Replacements at the interface between a nanobody and an antibiotic biosynthesis monooxygenase

The target is an antibiotic biosynthesis monooxygenase from Actinomycetota; the sequence may be one domain of it.

Target sequence: MPTLRIEHPITDYQTWRGAFDSFAPAREKAGVQQHRILLPVDDQQYVTVDLDFATIEAAQRFRAFLETTVWSDPDRAPALAGTPRTRILTPPDSDR

Starting nanobody, with both chains numbered sequentially from their first residue: EVQLVESGGGLVQAGGSLRLSCVASGIELFHFRMAWYRQPPGNERDWVATIISKSIEYADSVKGRFTVSRDNAKNTLYLQMNSLEPEDTATYYCWDDFFEIWGQGTLVTVSS

Backbone model:
């Protein structure tokens, strides 16, 4: 199951979380099956988010939406405090 | 479920004005690229305007006469139509780009 991993600096978690929650319908439409939010123990002004998808294509499409429509607009991403870093990840081959 | 519902259409004389509304449910309109389209009788849907955050683009045929706005508290997208001409007669549709959904449309008829 592919995972879109996102990480970036934030101004504060509460503001970031409000914006994140408001995009729940978009995540459902995009096929996000579950998410995980974690903060570094040594940096509370930084967030990591994993979004799990059924396909790599769905993860790529949602990343493009975030890059072109959400992160480019301070009103849609009010807590964004630096450039997001992203990766699309797959589980390793478990048959080894 | 995400839905868009247009309203405010009707019969108006040339030179008149109307304001169309598009109310969304299931999403917050503010988060998405939205557009107005229109379909003249017997023709294909034509693009009218797109709102991208604070940036708005208009088709040349309506520029200066039509204005798009949103009210985030009412979750509503507006199309203010001024100086209406008979060629503006059409069914007007609201469109959400991300969800790829249309409203049911609202008919505008501009008489001579």
């Amino acid at each position: 199951m592919p995972t879109l991993r996102i990480e970036h600096p934030i101004t504060d978690y509460q503001t970031w979380r409000g914006a994140f929650d408001s995009f729940a319908p978009a995540r459902e439409k995009a096929g996000v099956q579950q998410h995980r939010i974690l903060l570094p123990v040594d940096d509370q002004q930084y967030v990591t988010v994993d979004l799990d998808f059924a396909t790599i294509e769905a993860a790529q499409r949602f990343r493009a939406f975030l890059e072109t429509t959400v992160w480019s607009d301070p009103d849609r991403a009010p807590a964004l405090a630096g450039t997001p870093r992203t990766r699309i990840l797959t589980p390793p081959d478990s048959d080894r | 479920e995400v839905q868009l519902v247009e309203s405010g259409g009707g019969l108006v004389q040339a030179g008149g004005s109307l304001r169309l509304s598009c109310v969304a449910s299931g999403i917050e309109l503010f988060h998405f690229r939205m557009a107005w389209y229109r379909q003249p009788p017997g023709n294909e849907r034509d693009w009218v305007a797109t709102i991208i955050s604070k940036s708005i683009e208009y088709a040349d045929s309506v520029k200066g006469r039509f204005t798009v706005s949103r009210d985030n508290a009412k979750n509503t997208l507006y199309l203010q139509m001024n100086s209406l001409e008979p060629e503006d007669t059409a069914t007007y549709y609201c469109w959400d780009d991300f969800f790829e959904i249309w409203g049911q449309g609202t008919l505008v008829t501009v008489s001579s």

Every structure and every effect on binding described here is a computed prediction, and nothing has been measured.

The first mutant carries Phe30Tyr + Ile52Leu. If Phe30Tyr + Ile52Leu were made, binding of this binder to the target would probably be untouched. Residue 30 lies in the binder's first binding loop (CDR1), where Phe30 rests against the target's Asp75 and Arg76 and its backbone hydrogen-bonds to Arg76. Tyr30 keeps all of this and adds hydrogen bonds to the target's Asp73 and Asp75. Residue 52, in the second loop (CDR2), has only slight contact with Arg76 as isoleucine, and as leucine it grazes Thr69 as well. Elsewhere, the binder's His31 no longer presses on Ser22, and its Lys54 loses a salt bridge with Asp75. The new polar contacts may simply be offset by these losses. The working design remains the starting nanobody.

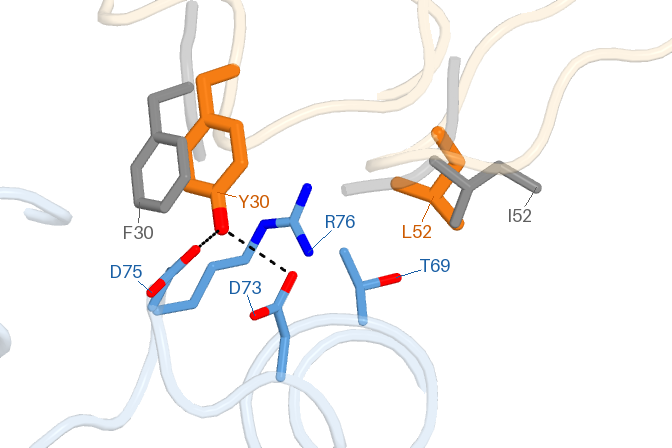
The replacements Phe30Tyr + Ile52Leu, with the old side chains in gray, the new ones in orange, and the target's Thr69, Asp73, Asp75 and Arg76 in blue. Here and below, any dashes link polar atoms that lie close in one sampled model; the text follows the consensus of the predictions, so the two can differ.

The next mutant changes one residue of CDR1, Phe32Tyr. Phe32Tyr / the target: favorable, by prediction. In the working design Phe32 lies against the target's Ala26 and Phe65, and its backbone hydrogen-bonds to Arg76. Tyr32 keeps both nonpolar neighbors and reaches a third, Phe23, although the backbone hydrogen bond is absent from this model. The binder's Ile27 also comes to rest on Pro25. Tyrosine probably suits this place because it keeps the aromatic ring that covers the helix residues Ala26 and Phe65. Tyr32 is carried forward in the working design.

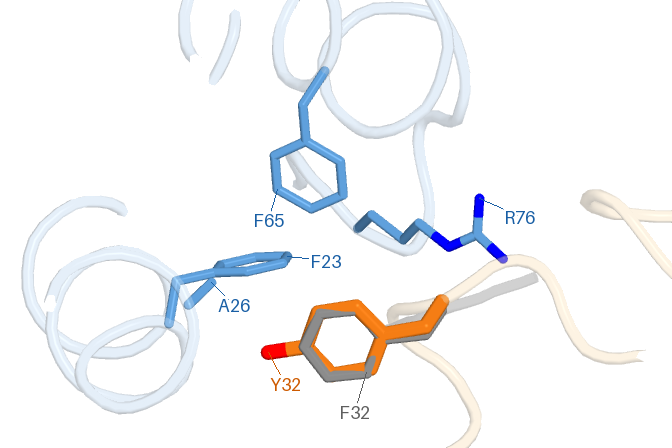
The replacement Phe32Tyr beside the target's Phe23, Ala26, Phe65 and Arg76.

Another mutant pairs Phe30Arg + Phe99Val. Effect on affinity, Phe30Arg + Phe99Val: strongly detrimental, as predicted. Phe30 again sits by Asp75 and Arg76, with its backbone hydrogen bond to Arg76. Phe99, in the third loop (CDR3), covers the target's Pro25, Ala26 and Lys29, and its backbone hydrogen-bonds to Lys29. With both replacements in place, the model no longer positions the binder with any confidence, so there are no new contacts to interpret. Valine is smaller than phenylalanine and has no ring, which may cost cover over Pro25 and Lys29, but the pair does not show how much of the harm belongs to either change. The working design keeps both phenylalanines.

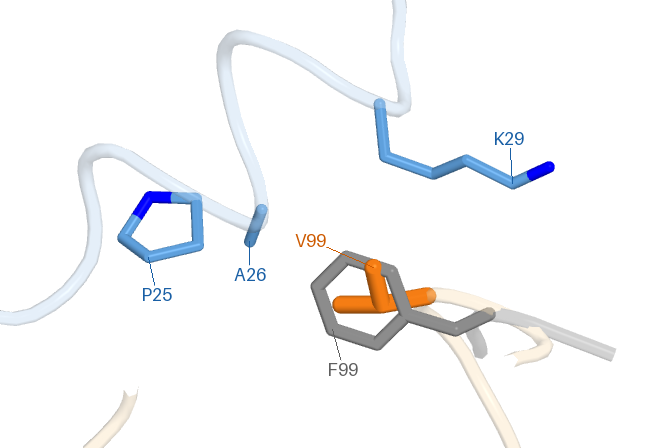
The replacement Phe99Val beside the target's Pro25, Ala26 and Lys29.

The mutant His31Leu tests a neighboring CDR1 position by itself. If His31Leu were made, binding of this binder to the target would probably be untouched. The side chain of His31 hydrogen-bonds to the target's Ser22 and lies against Ser22 and Phe23, while its backbone hydrogen-bonds to Arg76. Leu31 gives up the side-chain hydrogen bond, keeps the contact with Ser22 and Phe23, and extends it to Arg76; the backbone bond is retained. Around it, the binder's Ile52 now meets Thr69, Ile27 leaves Pro25, and the binder's Arg70 is no longer close to the like-charged Arg76. One reading is that a polar contact is exchanged for a nonpolar one of similar worth. His31 stays in the working design.

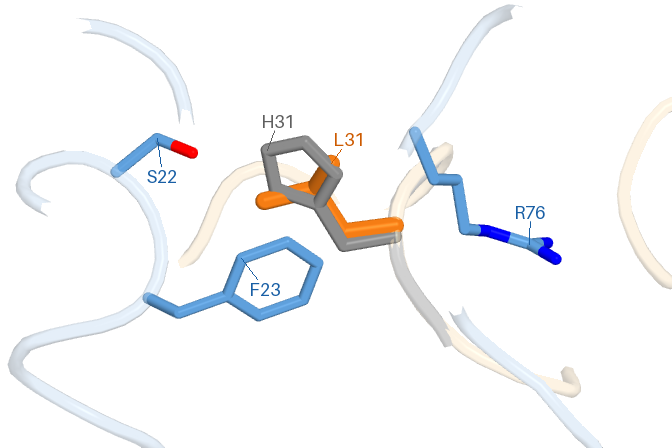
The replacement His31Leu beside the target's Ser22, Phe23 and Arg76.

In CDR2, the next mutant combines Ile52Asp + Ser53Gly. Ile52Asp + Ser53Gly / the target: strongly favorable, by prediction. Before the change, Ile52 offers Arg76 only a backbone hydrogen bond, and Ser53 hydrogen-bonds to Asp73. Afterwards Asp52 forms a salt bridge with Arg76, while Gly53 has no more than a light touch on Asp73 and Arg76. The binder's Arg70 also ceases to crowd Arg76 with a like charge. The likeliest reason for the gain is that a negative side chain now faces the target's positive Arg76, though the two replacements arrive together and the share due to glycine is unknown. Asp52 and Gly53 join Tyr32 in the working design.

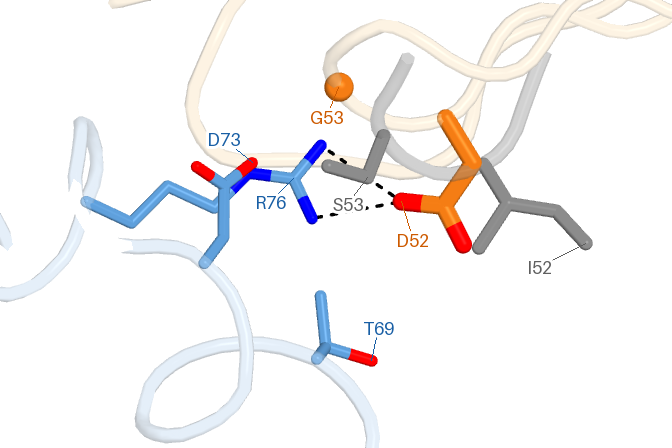
The replacements Ile52Asp + Ser53Gly beside the target's Thr69, Asp73 and Arg76.

Lys54Arg + Phe98Asn joins a CDR2 change to one in CDR3. Effect on affinity, Lys54Arg + Phe98Asn: strongly detrimental, as predicted. Lys54 has only a faint contact with the target's Asp75, and Arg54 turns this into a salt bridge. Phe98 is much more deeply engaged, lying against Ala26, Lys29, Phe62 and Phe65. Asn98 retains only marginal contact with Ala26, Lys29 and Phe65. A small polar side chain probably cannot replace an aromatic ring among these largely nonpolar neighbors, and the new salt bridge does not make up for it. What Lys54Arg would do alone remains open. The working design keeps Lys54 and Phe98.

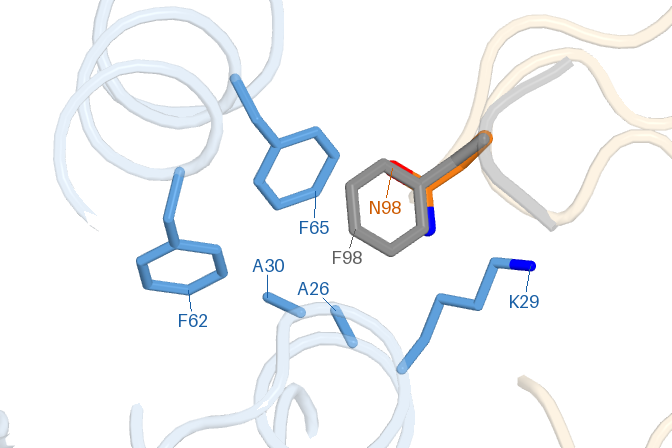
The replacement Phe98Asn beside the target's Ala26, Lys29, Ala30, Phe62 and Phe65.

The mutant Ile27His alters the start of CDR1. If Ile27His were made, binding of this binder to the target would probably be untouched. Ile27 touches a single target residue, Pro25, and His27 lies against the same proline. With the one contact preserved, a small effect is unsurprising. The working design retains Ile27.

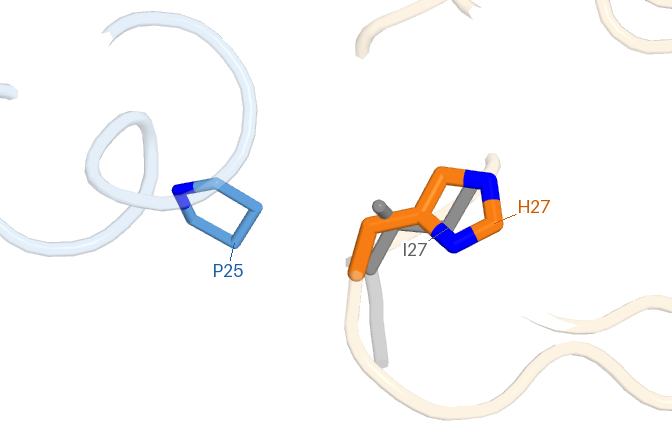
The replacement Ile27His beside the target's Pro25.

Ile27 changes again in the next mutant, Ile27Val + Phe98Gly. Ile27Val + Phe98Gly / the target: strongly unfavorable, by prediction. Ile27 covers Pro25, and Phe98 covers Ala26, Lys29, Phe62 and Phe65. The mutant has no reliably modelled position on the target, so its contacts cannot be compared. Glycine has no side chain with which to fill the space of phenylalanine, which is the more plausible source of the harm, but the milder change at residue 27 is not tested separately. Neither replacement enters the working design.

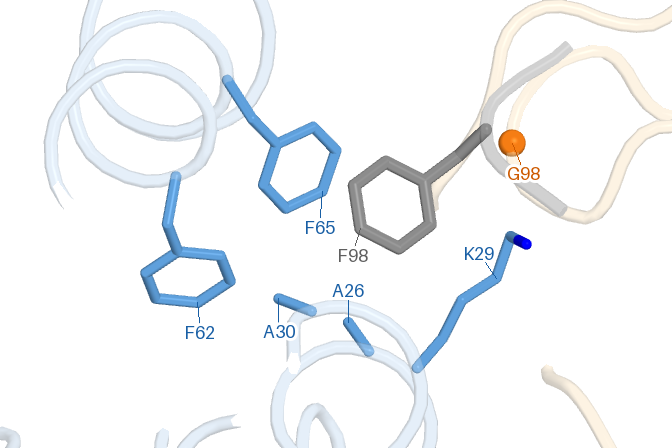
The replacement Phe98Gly beside the target's Ala26, Lys29, Ala30, Phe62 and Phe65.

Phe30Leu returns to CDR1 with one change. Effect on affinity, Phe30Leu: none expected. In the working design Phe30 rests on the target's Arg76 and hydrogen-bonds to it through its backbone. Leu30 rests on Asp75 instead and keeps the backbone bond. Since that bond does not depend on the side chain's ring, its survival may explain why the exchange matters so little. Phe30 remains.

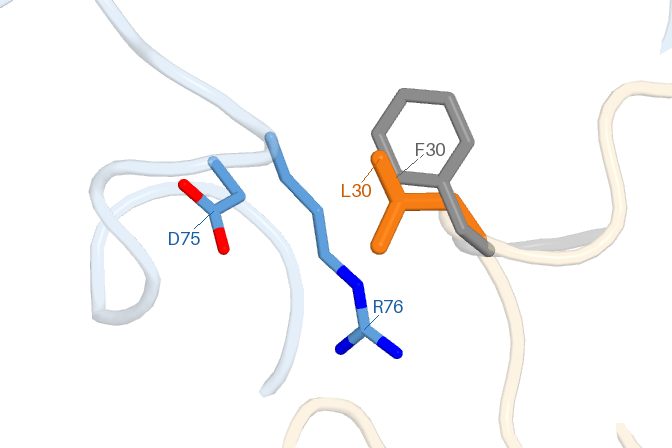
The replacement Phe30Leu beside the target's Asp75 and Arg76.

The mutant Phe98Met + Phe99Leu changes two neighbors in CDR3. If Phe98Met + Phe99Leu were made, binding of this binder to the target would probably be severely compromised. Met98 keeps only Phe65 of the four target residues that Phe98 covers, losing Ala26, Lys29 and Phe62. Leu99 stays on Pro25 and Ala26 but leaves Lys29. There are gains: the binder's Val2 meets Pro25, the side chain of Tyr32 hydrogen-bonds to the backbone of Ser22, and Glu100 meets Lys29. Against them, Phe30 loses both its contact with Arg76 and its backbone bond there, and Tyr32 leaves Ala26. Both rings are gone at once, and the lost cover probably outweighs the scattered gains, without showing which replacement matters more. The working design is unchanged.

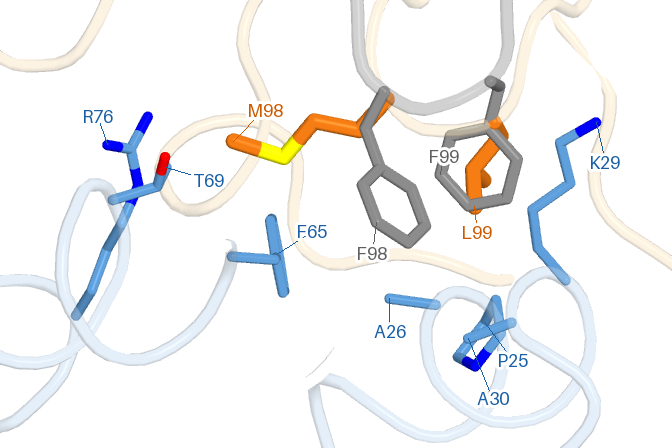
The replacements Phe98Met + Phe99Leu beside the target's Pro25, Ala26, Lys29, Ala30, Phe65, Thr69 and Arg76.

Tyr32Leu tests the carried-forward tyrosine alone. Tyr32Leu / the target: strongly unfavorable, by prediction. Tyr32 lies against the target's Phe23, Ala26 and Phe65, and its backbone hydrogen-bonds to Arg76. Leu32 keeps the backbone bond and none of the side-chain contacts. Nearby, the binder's His31 loses its backbone bond to Arg76, Phe98 leaves Ala26, Ile27 shifts from Pro25 to Ala26, and Arg70 again comes near Arg76. Only Val2 gains a partner, Lys29. The loss of the aromatic ring is the simplest explanation, and here no second replacement clouds it. Tyr32 stays.

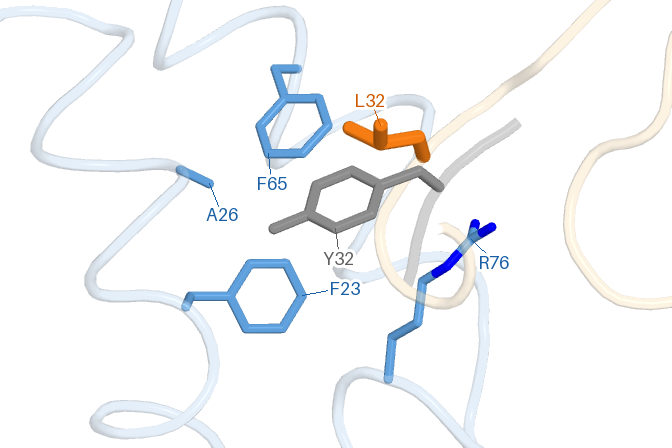
The replacement Tyr32Leu beside the target's Phe23, Ala26, Phe65 and Arg76.

His31Leu + Phe99Met brings the leucine at residue 31 back with a partner in CDR3. Effect on affinity, His31Leu + Phe99Met: beneficial, as predicted. Leu31 again exchanges the hydrogen bond to Ser22 for nonpolar contact with Ser22, Phe23 and Arg76, and keeps its backbone bond to Arg76. Met99 holds on to Pro25 and Lys29 but leaves Ala26. The binder's Phe98 now rests on Arg61 and hydrogen-bonds to it through its backbone, and Glu100 meets Lys29, while Tyr32 gives up Phe23. The added contacts around Arg61 and Lys29 may account for the gain. His31Leu alone is neutral in an earlier working design, so the benefit may come from Met99 or from the combination. Both replacements are carried forward.

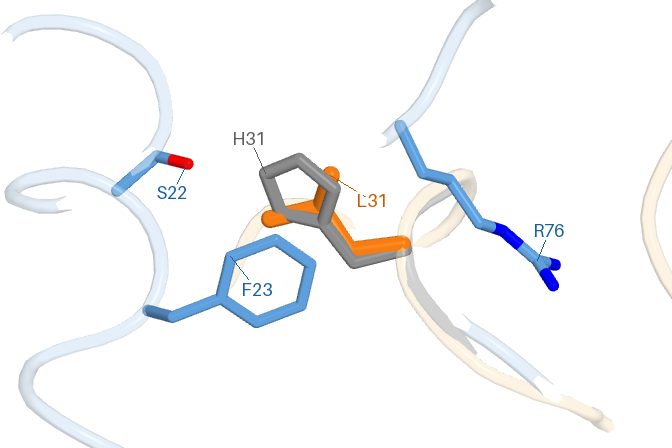
The replacement His31Leu beside the target's Ser22, Phe23 and Arg76.

The mutant Gly26Ile + Tyr32Val has both changes in CDR1. If Gly26Ile + Tyr32Val were made, binding of this binder to the target would probably be severely compromised. Gly26 has slight contact with Pro25, and Ile26 lies firmly against it. Tyr32 rests on Ala26 and Phe65; Val32 keeps Phe65 and the backbone bond to Arg76 but loses Ala26. The binder's Leu31 also leaves Arg76, and Phe98 loses both its contact with Arg61 and its backbone bond there, while the backbone of Met99 gains a bond to Lys29. Valine is probably too small to do the work of tyrosine, although Gly26Ile may contribute to the harm. Gly26 and Tyr32 stay.

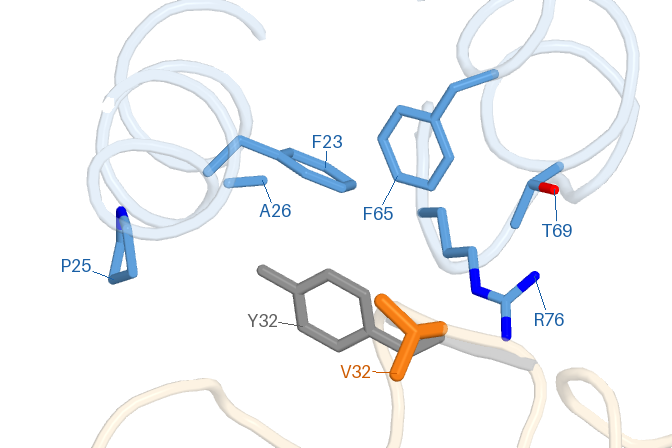
The replacement Tyr32Val beside the target's Phe23, Pro25, Ala26, Phe65, Thr69 and Arg76.

Ile27Leu + Tyr32Arg also changes CDR1 twice. Ile27Leu + Tyr32Arg / the target: strongly unfavorable, by prediction. Ile27 starts on Pro25, and Tyr32 on Ala26 and Phe65 with its backbone bonded to Arg76. The model cannot settle on a placement for this mutant, which leaves its new contacts unknown. A positive charge probably fits poorly beside Ala26 and Phe65, with the target's own Arg76 close by, but the pair leaves the part played by Leu27 undecided. The working design keeps Ile27 and Tyr32.

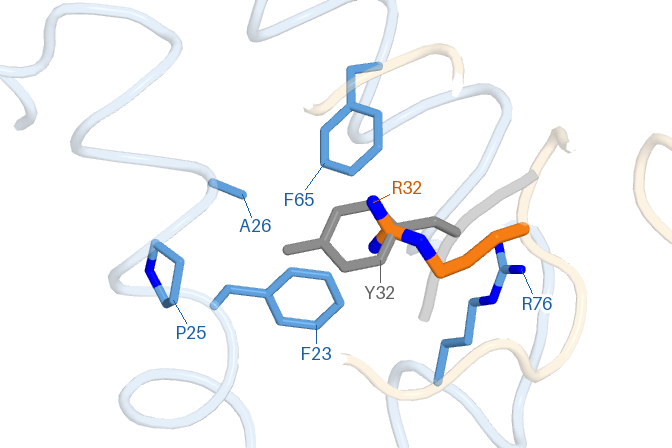
The replacement Tyr32Arg beside the target's Phe23, Pro25, Ala26, Phe65 and Arg76.

Phe30Tyr + Arg33Asn tries tyrosine at residue 30 once more, with a new partner. Effect on affinity, Phe30Tyr + Arg33Asn: none expected. Phe30 rests on Asp75 in the working design; Tyr30 loses that contact and keeps the backbone bond to Arg76. Arg33 only grazes Thr69 and Arg76, whereas Asn33 hydrogen-bonds to Arg76. Farther away, Phe98 loses its contact and backbone bond with Arg61, and Glu100 loses its salt bridge with the same residue. The new hydrogen bond may balance these losses. The working design is unchanged.

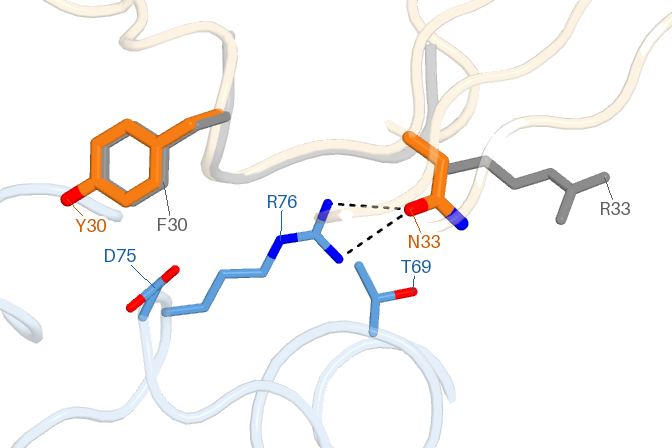
The replacements Phe30Tyr + Arg33Asn beside the target's Thr69, Asp75 and Arg76.

Leu31Ala shortens the side chain at residue 31. If Leu31Ala were made, binding of this binder to the target would probably be compromised. Leu31 lies against the target's Ser22, Phe23 and Arg76. Ala31 keeps only Phe23, along with the backbone bond to Arg76. Tyr32 regains contact with Phe23, but the backbone of Phe98 loses its bond to Arg61. Alanine is probably too small to fill the space that leucine occupies. Leu31 stays.

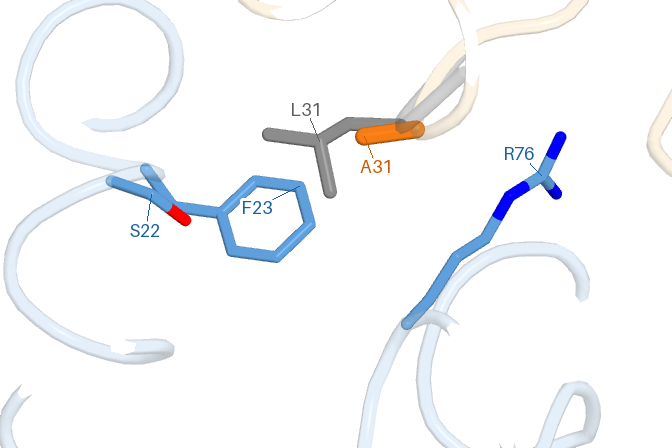
The replacement Leu31Ala beside the target's Ser22, Phe23 and Arg76.

Glu100Asp shortens an acidic side chain in CDR3. Glu100Asp / the target: no effect, by prediction. Glu100 lies against Lys29 and forms salt bridges with Lys29 and Arg61. Asp100, with the same charge on a shorter side chain, has only a weak contact with Lys29. The loss of two salt bridges without a predicted penalty suggests that they contribute little here. Glu100 is retained.

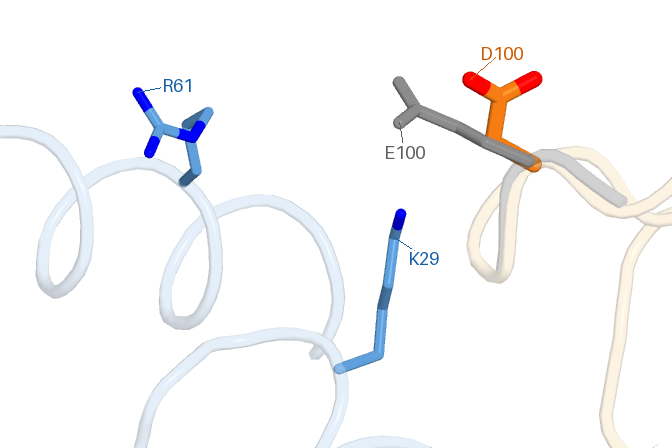
The replacement Glu100Asp beside the target's Lys29 and Arg61.

The best design overall is therefore the one with Leu31, Tyr32, Asp52, Gly53 and Met99, and its binding is predicted to be far stronger than that of the starting nanobody.

Final nanobody: EVQLVESGGGLVQAGGSLRLSCVASGIELFLYRMAWYRQPPGNERDWVATIDGKSIEYADSVKGRFTVSRDNAKNTLYLQMNSLEPEDTATYYCWDDFMEIWGQGTLVTVSS

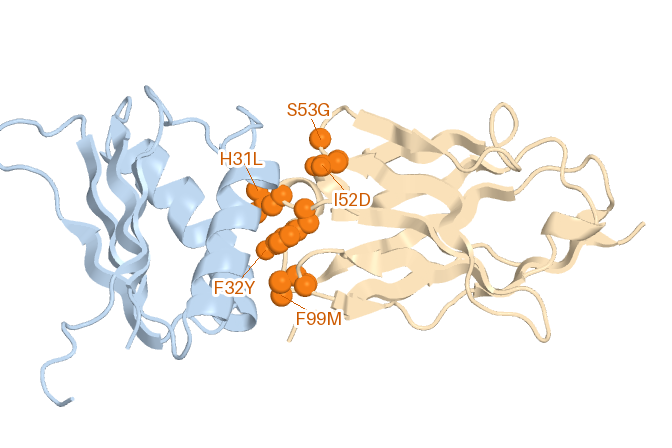
The whole final complex, with the target in pale blue, the binder in pale orange, and the side chains that differ from the start as orange spheres.

What this target wants, as far as the predictions go, is a nonpolar, partly aromatic surface against its helices and a negative charge facing Arg76. Position 32 of the binder carries much of the interface beside Ala26 and Phe65. The predictions favor tyrosine there over phenylalanine, and leucine alone is strongly disfavored; valine and arginine also fail, each in a pair. Position 98 appears to need phenylalanine, since asparagine, glycine and methionine all accompany large predicted losses, though always with a second replacement.

Position 52 favors aspartate opposite Arg76, with the reservation that it arrives together with Gly53. Position 31 accepts histidine or leucine but not, without a predicted cost, alanine, so side-chain size seems to matter there. At position 99 methionine works beside Leu31, whereas valine and leucine appear only in failing pairs, so their own effects are uncertain.

Other positions are more forgiving. Residue 30 tolerates tyrosine and leucine, perhaps because its backbone supplies the bond to Arg76; arginine there is seen only in a failing pair. Residue 27 tolerates histidine, and residue 100 tolerates aspartate. What the predictions advise against is trading the aromatic ring at 32 for an aliphatic side chain, shrinking residue 31 to alanine, and giving up the phenylalanine at 98. They also suggest that a new hydrogen bond or salt bridge at the edge does not reliably repay the loss of nonpolar cover at the center.